# Fitting a minibinder to a YdhG-like domain

A tryptophan sits in a loop of our target, a YdhG-like domain-containing protein, presenting its broad ring to two helices of a 93-residue minibinder. Every structure and outcome here is computed rather than measured, with effects judged by comparing predicted complexes.

Target: MDEQIQGVFDQFPKSVKEHLLQVRTLIFSVAEEHQLGSVEETLKWGQPSYMVKTGSTVRLGFDANDPQTYCVYFHCQTTLVETFRELYGDEMEYQGNRAIVFRIDKPLAEPQLRHCLYLALNYHKLKHLPLLGA

Starting binder: GILQAVNRLQGAVEDALDAKNQELKEARKKGRNARRIERQIRQLARYYDRLERIFDRYLRLVREAAGDEAEQERLFRRFLRQLARAFRDYLRQ

This is the structural model for those sequences.
């Protein structure tokens, strides 16, 4: 992990950091499992940001005004979050057309999140399909 | 802090883009002319992209100026001017 990216993770509250590092692991795992290519890890809007050639950017963060949650952000101009709502409904929590919101005191909805991450990292190949082919 | 304020601005622009995309979908569903809405989305998307570039550059430069409070102050003032110009340019479109 790049030193600048590590520095951003180190500034999250400890429990938020631990959960976001778990999500980071899922991002790399999904990319490897589906052979989506090399994951570009950088900062966008000051947030850890992840993209592969076939996909839309995934960003990780939290709102300091809501320290009991952490977020996985998606590009608001995609159909990603609206598709996630259709597929999973109240199994997850969302914010606008830009985020899945998780609580630090709840187990991570890993199977649902892995599927959402796949759709995001493969978005450009799926964007023409109803519900992104799901 | 400054990161929180910028993230609020980021969210506000993203919400505005989402609202415009919903407006576009409704216009197309009703068979209405959507060209004005499409232009507004492009203008707002360009504004969003410009804000990202301004902020990410500011963060990089401030980090590179660690320990130099005078330079960090100059960078912050420049950052604020760039934000104001970006907003004015957007409104003029």
């Amino acid at each position: 992990m790049d030193e600048q990216i590590q520095g951003v993770f180190d500034q999250f509250p400890k429990s938020v950091k631990e959960h976001l590092l778990q999500v980071r692991t899922l991002i790399f795992s999904v990319a490897e499992e589906h052979q989506l290519g090399s994951v570009e890890e950088t900062l966008k809007w000051g947030q850890p940001s992840y993209m592969v050639k076939t996909g839309s950017t995934v960003r990780l963060g939290f709102d300091a005004n809501d320290p009991q949650t952490y977020c996985v952000y998606f590009h608001c101009q995609t159909t990603l979050v609206e598709t996630f709502r259709e597929l999973y409904g109240d199994e997850m929590e969302y914010q606008g057309n830009r985020a899945i919101v998780f609580r630090i005191d709840k187990p991570l909805a890993e199977p649902q999140l892995r599927h959402c991450l796949y759709l995001a990292l493969n978005y450009h190949k799926l964007k023409h399909l109803p519900l992104l082919g799901a | 802090g400054i990161l929180q304020a910028v993230n609020r601005l980021q969210g506000a622009v993203e919400d505005a883009l989402d609202a415009k995309n919903q407006e576009l979908k409704e216009a197309r569903k009703k068979g209405r002319n959507a060209r004005r809405i499409e232009r507004q989305i492009r203008q707002l998307a360009r504004y969003y992209d410009r804000l990202e570039r301004i902020f990410d550059r500011y963060l990089r430069l401030v980090r590179e100026a660690a320990g130099d409070e005078a330079e960090q102050e100059r960078l912050f003032r420049r950052f604020l001017r760039q934000l104001a110009r970006a907003f004015r340019d957007y409104l003029r479109q």

That tryptophan is Trp45, and the binder surrounds it with Val6 and Gln10 from helix 1 and Tyr48, Leu51, Glu52 and Phe55 from helix 2. Each candidate is made from, and compared with, the best design so far, called the parent. All mutations are in the binder.

1. Does L3Y bind more tightly than the parent? No, it is predicted to bind about as tightly. Leu3, on helix 1, only grazes target Trp45, while the larger tyrosine rests against target Gly46. The new contact brings no clear benefit, and the starting design remains the parent.

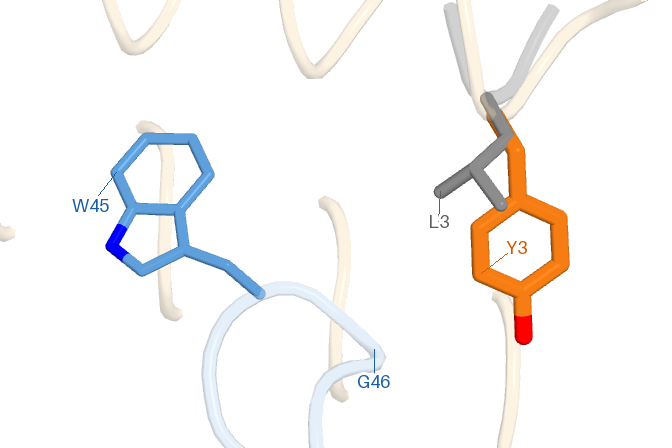
L3Y beside target Trp45 and Gly46, with the old side chain gray, the new one orange and target residues blue. Only one of the repeated predictions is pictured each time, with dashes for its possible hydrogen bonds; only those that persist from model to model count as bonds in the text.

2. If we introduce N21Q, I41A, E52F and R63L, should the binder improve? No, expect a steep decline. In the parent, Asn21 hydrogen-bonds to target Gln77, which Ile41 brushes, Glu52 forms a salt bridge with target Lys44, and Arg63 leans on target Gln4. The candidate cannot be placed reliably on the target, and no single mutation can be blamed.

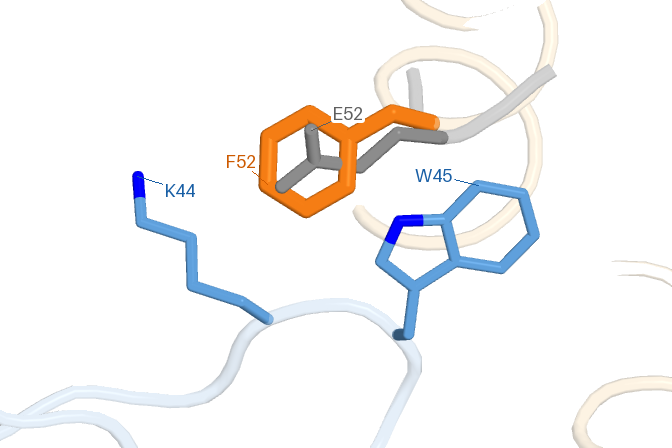
E52F beside target Lys44 and Trp45.

3. Would you keep R63F or drop it? Keep it; predicted binding improves. On helix 2, arginine contacts target Gln4, whereas phenylalanine covers both Glu3 and Gln4 of that target helix. The binder's Leu59 backbone and Arg60 also gain hydrogen bonds to Gln4, and Arg60 pairs with target Asp2. The flat ring may seat this stretch more snugly. This candidate becomes the parent.

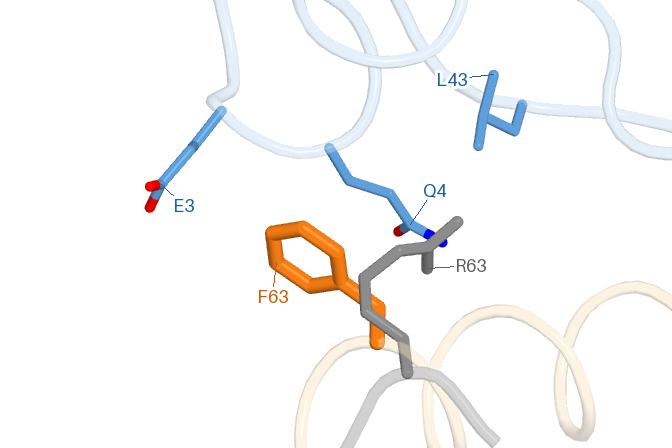
R63F with target Glu3, Gln4 and Leu43.

4. Would R60K bind better or worse than the parent? Neither; the prediction is about the same. Lysine keeps the positive charge on helix 2 but loses the salt bridge to target Asp2 and the hydrogen bond to target Gln4. Those newly acquired links apparently contribute little.

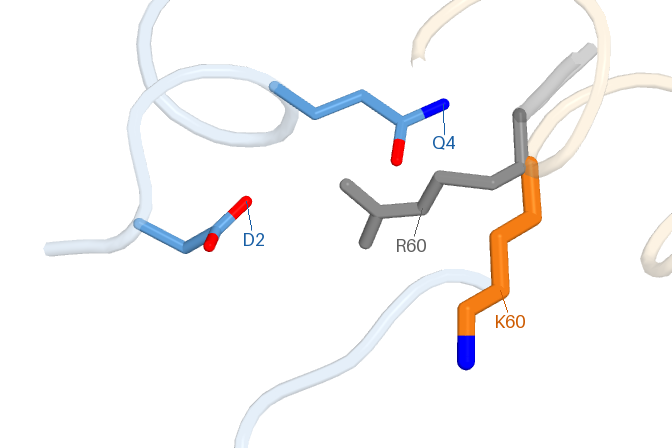
R60K near target Asp2 and Gln4.

5. Does binding rise after Q10D? No, computed binding stays flat. The aspartate on helix 1 still touches target Trp45 and adds a salt bridge to target Arg59, while binder Glu52 loses its bridge to target Lys44. The changes may cancel, or neither may matter much.

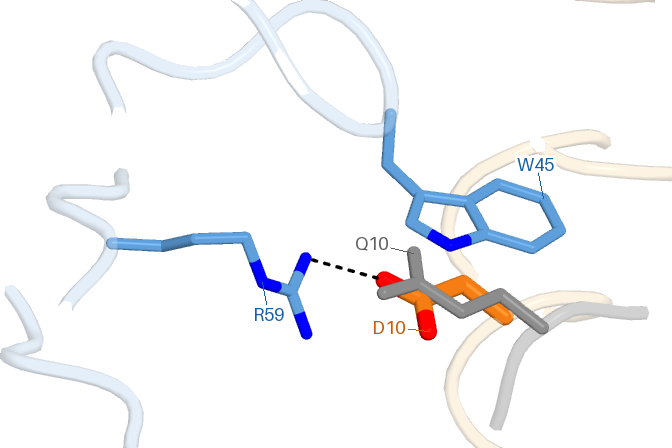
Q10D with target Trp45 and Arg59.

6. Does L51Q hold the target more tightly? No, its modelled grip is much the same. Glutamine lies against target Trp45 as leucine does, so this helix 2 position seems to tolerate a polar side chain. The bridge from binder Glu52 to target Lys44 again disappears without evident cost.

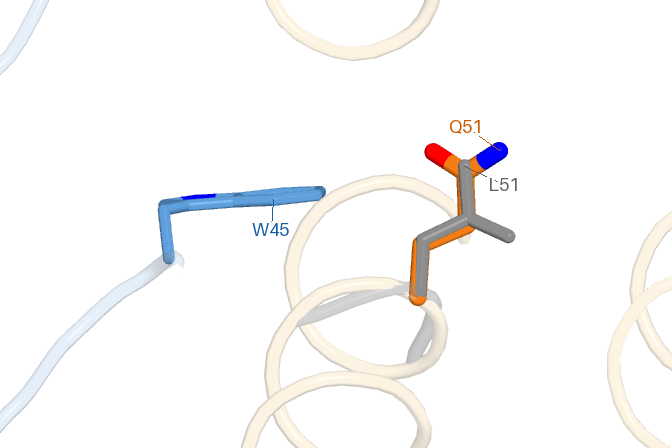
L51Q beside target Trp45.

7. Should we expect an improvement from D18H? No, expect no meaningful change. Asp18, on helix 1, scarcely reaches Asn97 in a target loop, and histidine makes fuller contact. Binder Arg60 meanwhile lets go of target Asp2. Simply covering more of Asn97 does not appear to be enough.

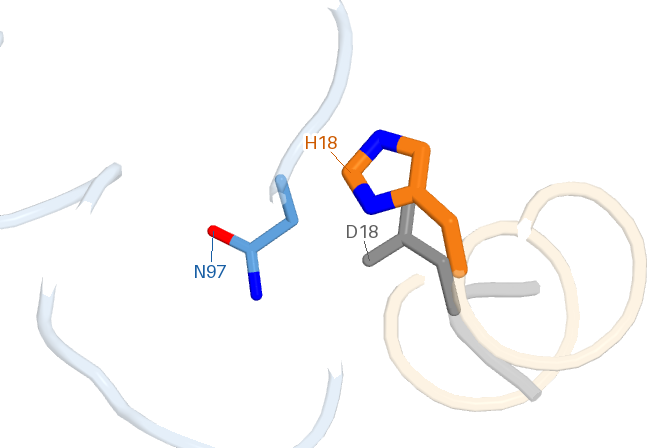
D18H beside target Asn97.

8. Is E14G one to keep or drop? Drop it; predicted binding suffers. Glu14 reaches from helix 1 to form salt bridges with target Arg59 and Arg98, and it touches target Cys76. Glycine offers only a backbone hydrogen bond to Arg98. New contacts elsewhere, including a bridge from binder Asp18 to Arg98, do not compensate. The arginines probably favor an acid between them, though glycine may also loosen the helix.

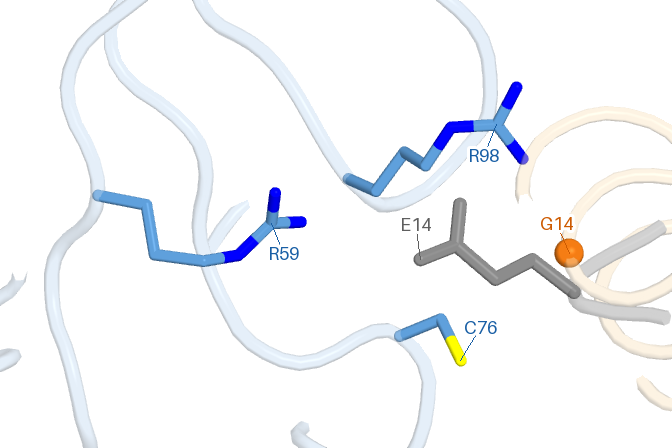
E14G with target Arg59, Cys76 and Arg98.

9. Would a candidate carrying K25L, A45M, E52W and D56E bind better or worse? Far worse, by prediction. The mutations remove salt bridges from binder Lys25 to target Glu82 and from binder Glu52 to target Lys44, and add bulk near target Gln77. They also lengthen binder Asp56, which hydrogen-bonds to the target backbone at Trp45 and Gly46. No dependable bound arrangement emerges, so the cause remains open.

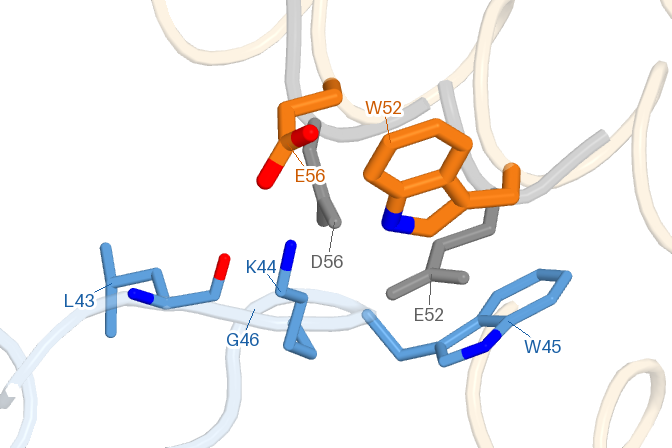
D56E and E52W with target Leu43, Lys44, Trp45 and Gly46.

10. Does F63T raise binding? No, predicted binding falls. The small, branched threonine loses target Glu3 and only skims target Gln4. The polar links from binder Leu59 and Arg60 that came with phenylalanine vanish too, supporting the idea that the ring holds this part of helix 2 against the target.

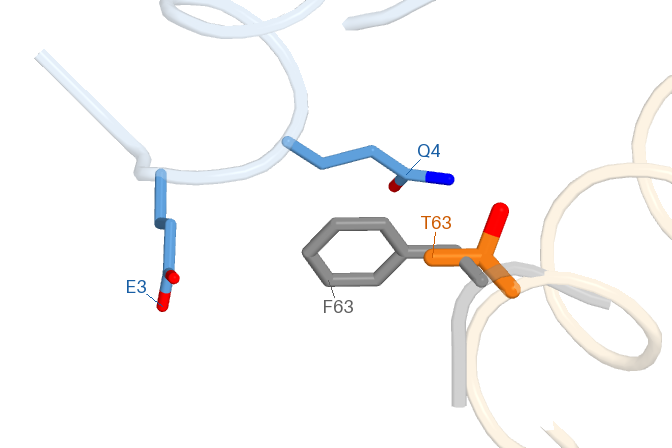
F63T beside target Glu3 and Gln4.

11. Is L59Q a tighter binder than the parent? No, the two are predicted to be about equal. This helix 2 residue hydrogen-bonds to target Gln4 through its backbone, which glutamine supplies just as leucine does. That likely explains the tolerance. An added hydrogen bond from binder Asn21 to target Gln77 makes no apparent difference.

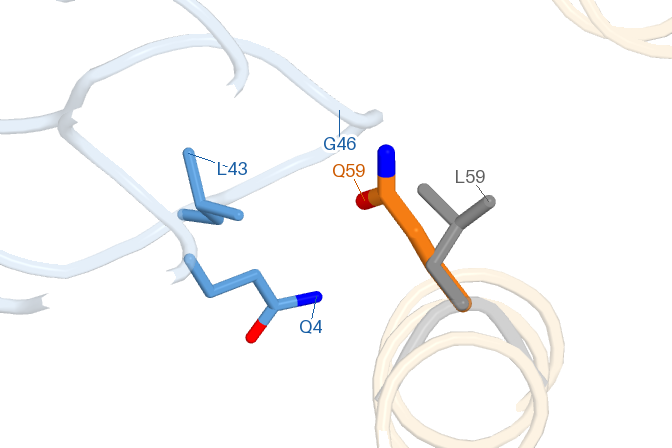
L59Q with target Gln4, Leu43 and Gly46.

12. If we combine Q10M, E14M, N21S and R60G, should the binder improve? No, expect a large decline. The candidate's position is too uncertain to read contacts from. Losing binder Glu14's charge beside target Arg59 and Arg98 is a plausible contributor, as is putting glycine in helix 2, but these cannot be separated from the changes near target Trp45 and Gln77.

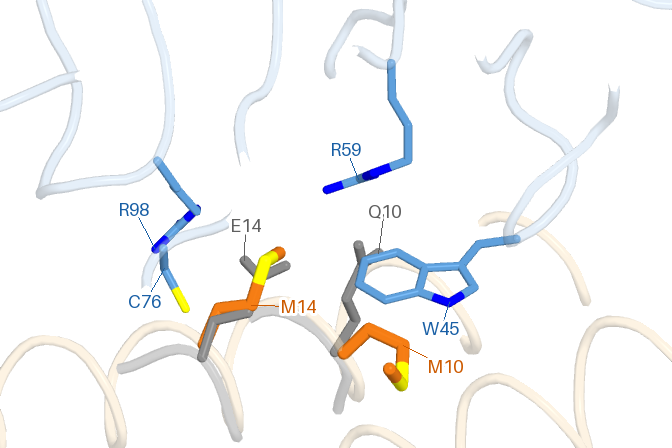
E14M and Q10M with target Trp45, Arg59, Cys76 and Arg98.

13. Would you keep or drop the combination of L17K, F55Y, R60V and F63H? Drop it; modelled binding weakens. Binder Lys17 and Tyr55 preserve contact with target Cys76 and Trp45, respectively. Val60, however, gives up arginine's polar links, and His63 finds no lasting partner on the target. Losing the phenylalanine is a reasonable suspect given F63T, although this candidate does not isolate it.

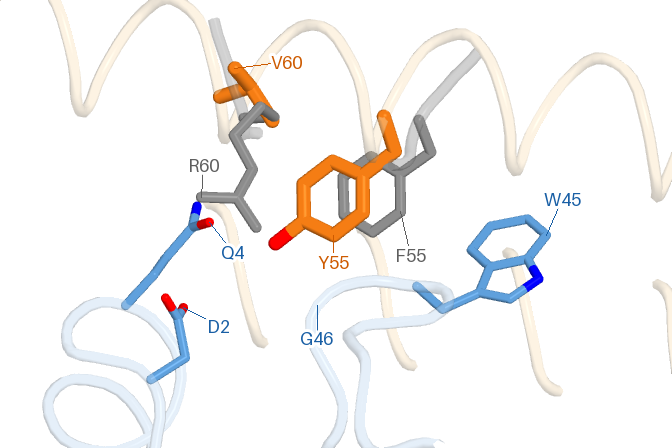
F55Y and R60V with target Asp2, Gln4, Trp45 and Gly46.

14. Would Y48Q bind better or worse? Worse than the parent, the prediction says. Tyr48, on helix 2, both presses against target Trp45 and hydrogen-bonds to it. Glutamine hardly reaches the tryptophan, and binder Glu14 also loses contact with target Cys76. A flexible amide seems a poor substitute for a broad aromatic surface here.

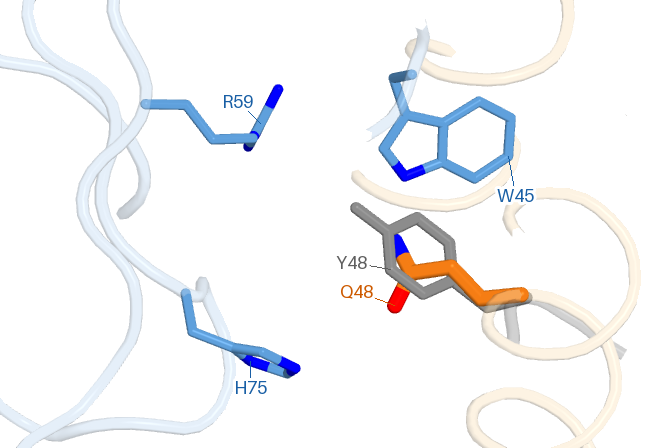
Y48Q with target Trp45, Arg59 and His75.

15. Does binding rise with D18H, A45L, E52Y and D56Y together? No, it is predicted to fall sharply. Binder His18 meets target Asn97, as it does harmlessly alone, Leu45 only brushes target Gln77, and Tyr52 stays against target Lys44 and Trp45. Tyr56 loses aspartate's hydrogen bonds to that loop's backbone, and polar links to target Asp2 and Gln4 also go. A bulky ring may be unable to replace the short acid, though D56Y is not tested alone.

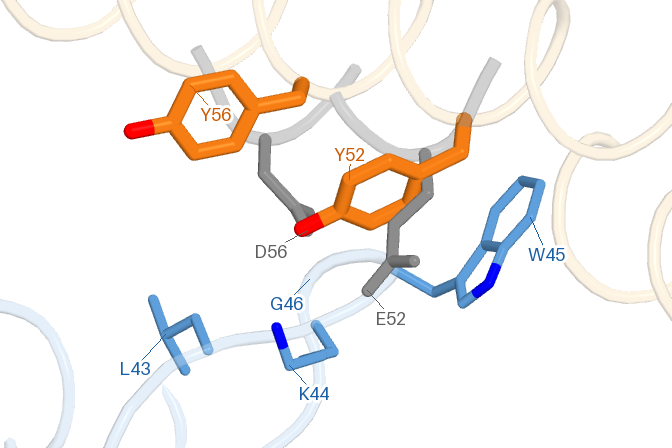
E52Y and D56Y with target Leu43, Lys44, Trp45 and Gly46.

16. Does Y48F bind more tightly? No, about as tightly in the prediction. Phenylalanine gives up the hydrogen bond to target Trp45 but keeps its ring against it. Set beside Y48Q, this suggests that the aromatic surface matters more than the hydroxyl. Binder Arg60 also loses its polar links with no net penalty.

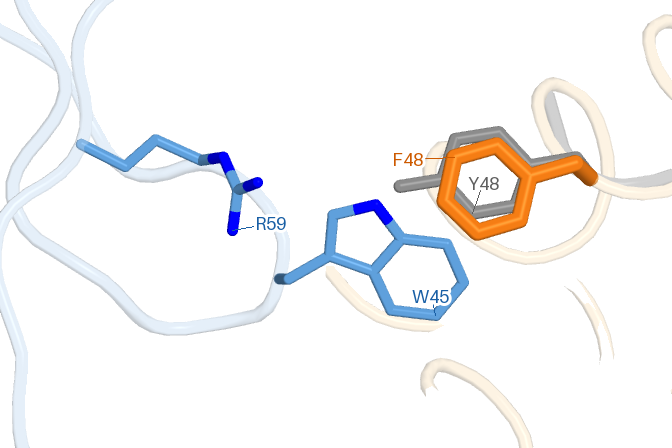
Y48F beside target Trp45 and Arg59.

17. Should N21D improve the binder? No, expect essentially no change. Asn21, on helix 1, sits at the edge of contact with target Gln77, and aspartate only grazes target Cys76 and Gln77. The new charge finds no partner, which may be why it matters so little.

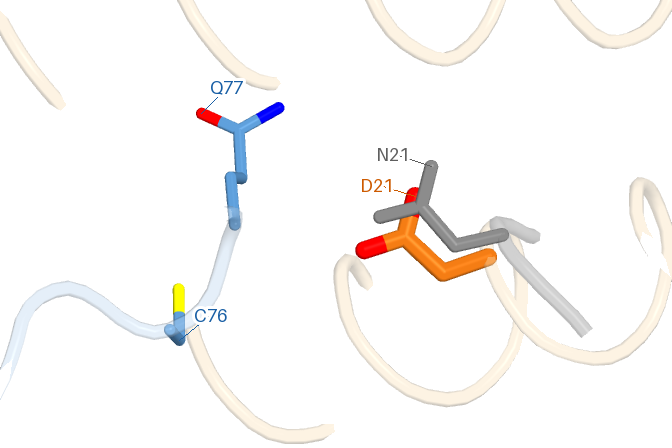
N21D near target Cys76 and Gln77.

18. Would you keep E52M or drop it? Keep it; computed binding improves. Methionine forfeits the salt bridge to target Lys44 but still lies against Lys44 and Trp45. Its flexible, nonpolar chain probably suits the lysine's hydrocarbon stem and the tryptophan's ring better than a carboxylate does. Binder Asp18 also gains a bridge to target Arg98, and binder Tyr48 reaches target Cys76. The new parent carries R63F and E52M.

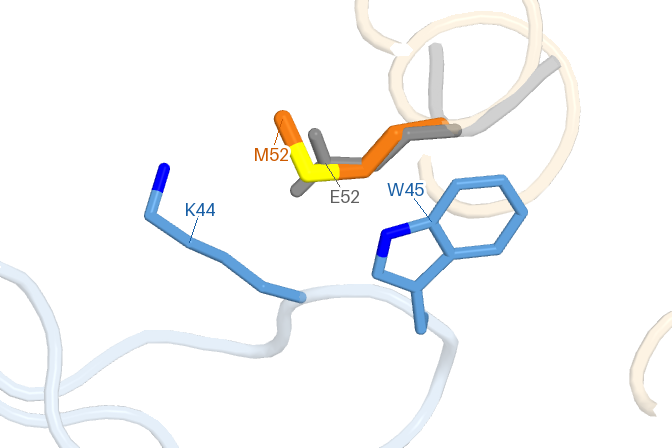
E52M beside target Lys44 and Trp45.

19. Would Q10R, G11V, D18E and R60E together bind better or worse? Better than the parent, by prediction, and all are kept. On helix 1, the longer Glu18 retains the bridge to target Arg98 while resting on target Asn97 and hydrogen-bonding to its backbone. Binder Arg10 stays on target Trp45, despite the like charge of target Arg59 nearby. Val11 and Glu60 make only glancing contact with the target. Glutamate's reach is a plausible explanation, but no mutation can take individual credit.

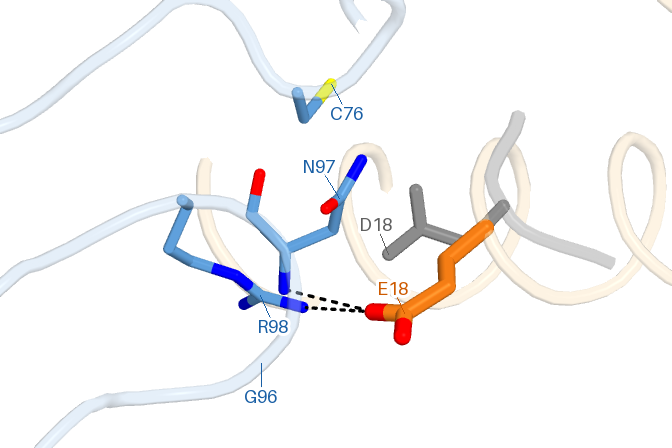
D18E with target Cys76, Gly96, Asn97 and Arg98.

That candidate is the best overall. It carries Q10R, G11V, D18E, E52M, R60E and R63F, has a confidently modelled interface, and is predicted to bind far better than the starting design.

Final binder: GILQAVNRLRVAVEDALEAKNQELKEARKKGRNARRIERQIRQLARYYDRLMRIFDRYLELVFEAAGDEAEQERLFRRFLRQLARAFRDYLRQ

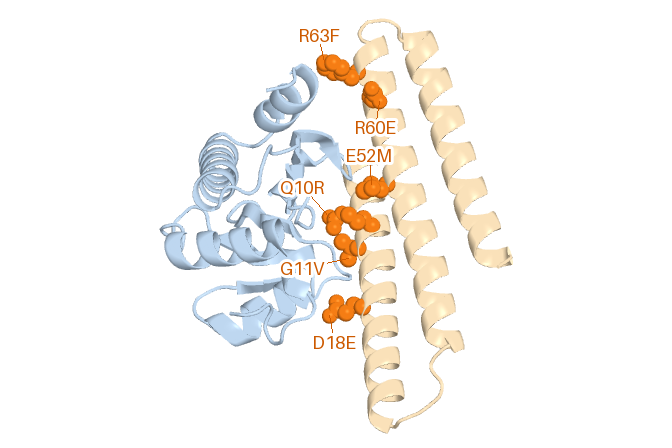
The whole final complex, with the target pale blue, the binder pale orange and side chains that differ from the start as orange spheres.

So what does this target want? Around its Trp45, the predictions favor a largely nonpolar cradle, with an aromatic ring at binder position 48 and methionine at 52, supported by Val6, Leu51 and Phe55. Binder Asp56 holds the backbone of the same loop. Both candidates that replace it fare far worse, although each carries other mutations.

To one side, target Arg59 and Arg98 favor acids on helix 1, with the clearest evidence for Glu14. Binder Asp15 and Glu18 also pair with Arg98 in the final complex, and binder Lys25 meets target Glu82. To the other side, target Glu3 and Gln4 favor phenylalanine at binder position 63 over arginine or threonine.

The predictions argue against removing the acid at binder position 14, trading the rings at 48 or 63 for smaller polar side chains, or putting bulky aromatics at 52 while changing other contact residues. Binder positions 3, 10, 21, 51, 59 and 60 tolerate the single mutations tried. A salt bridge need not be preserved for its own sake, since the one at position 60 appears dispensable and the one at 52 is better exchanged for methionine's nonpolar contact.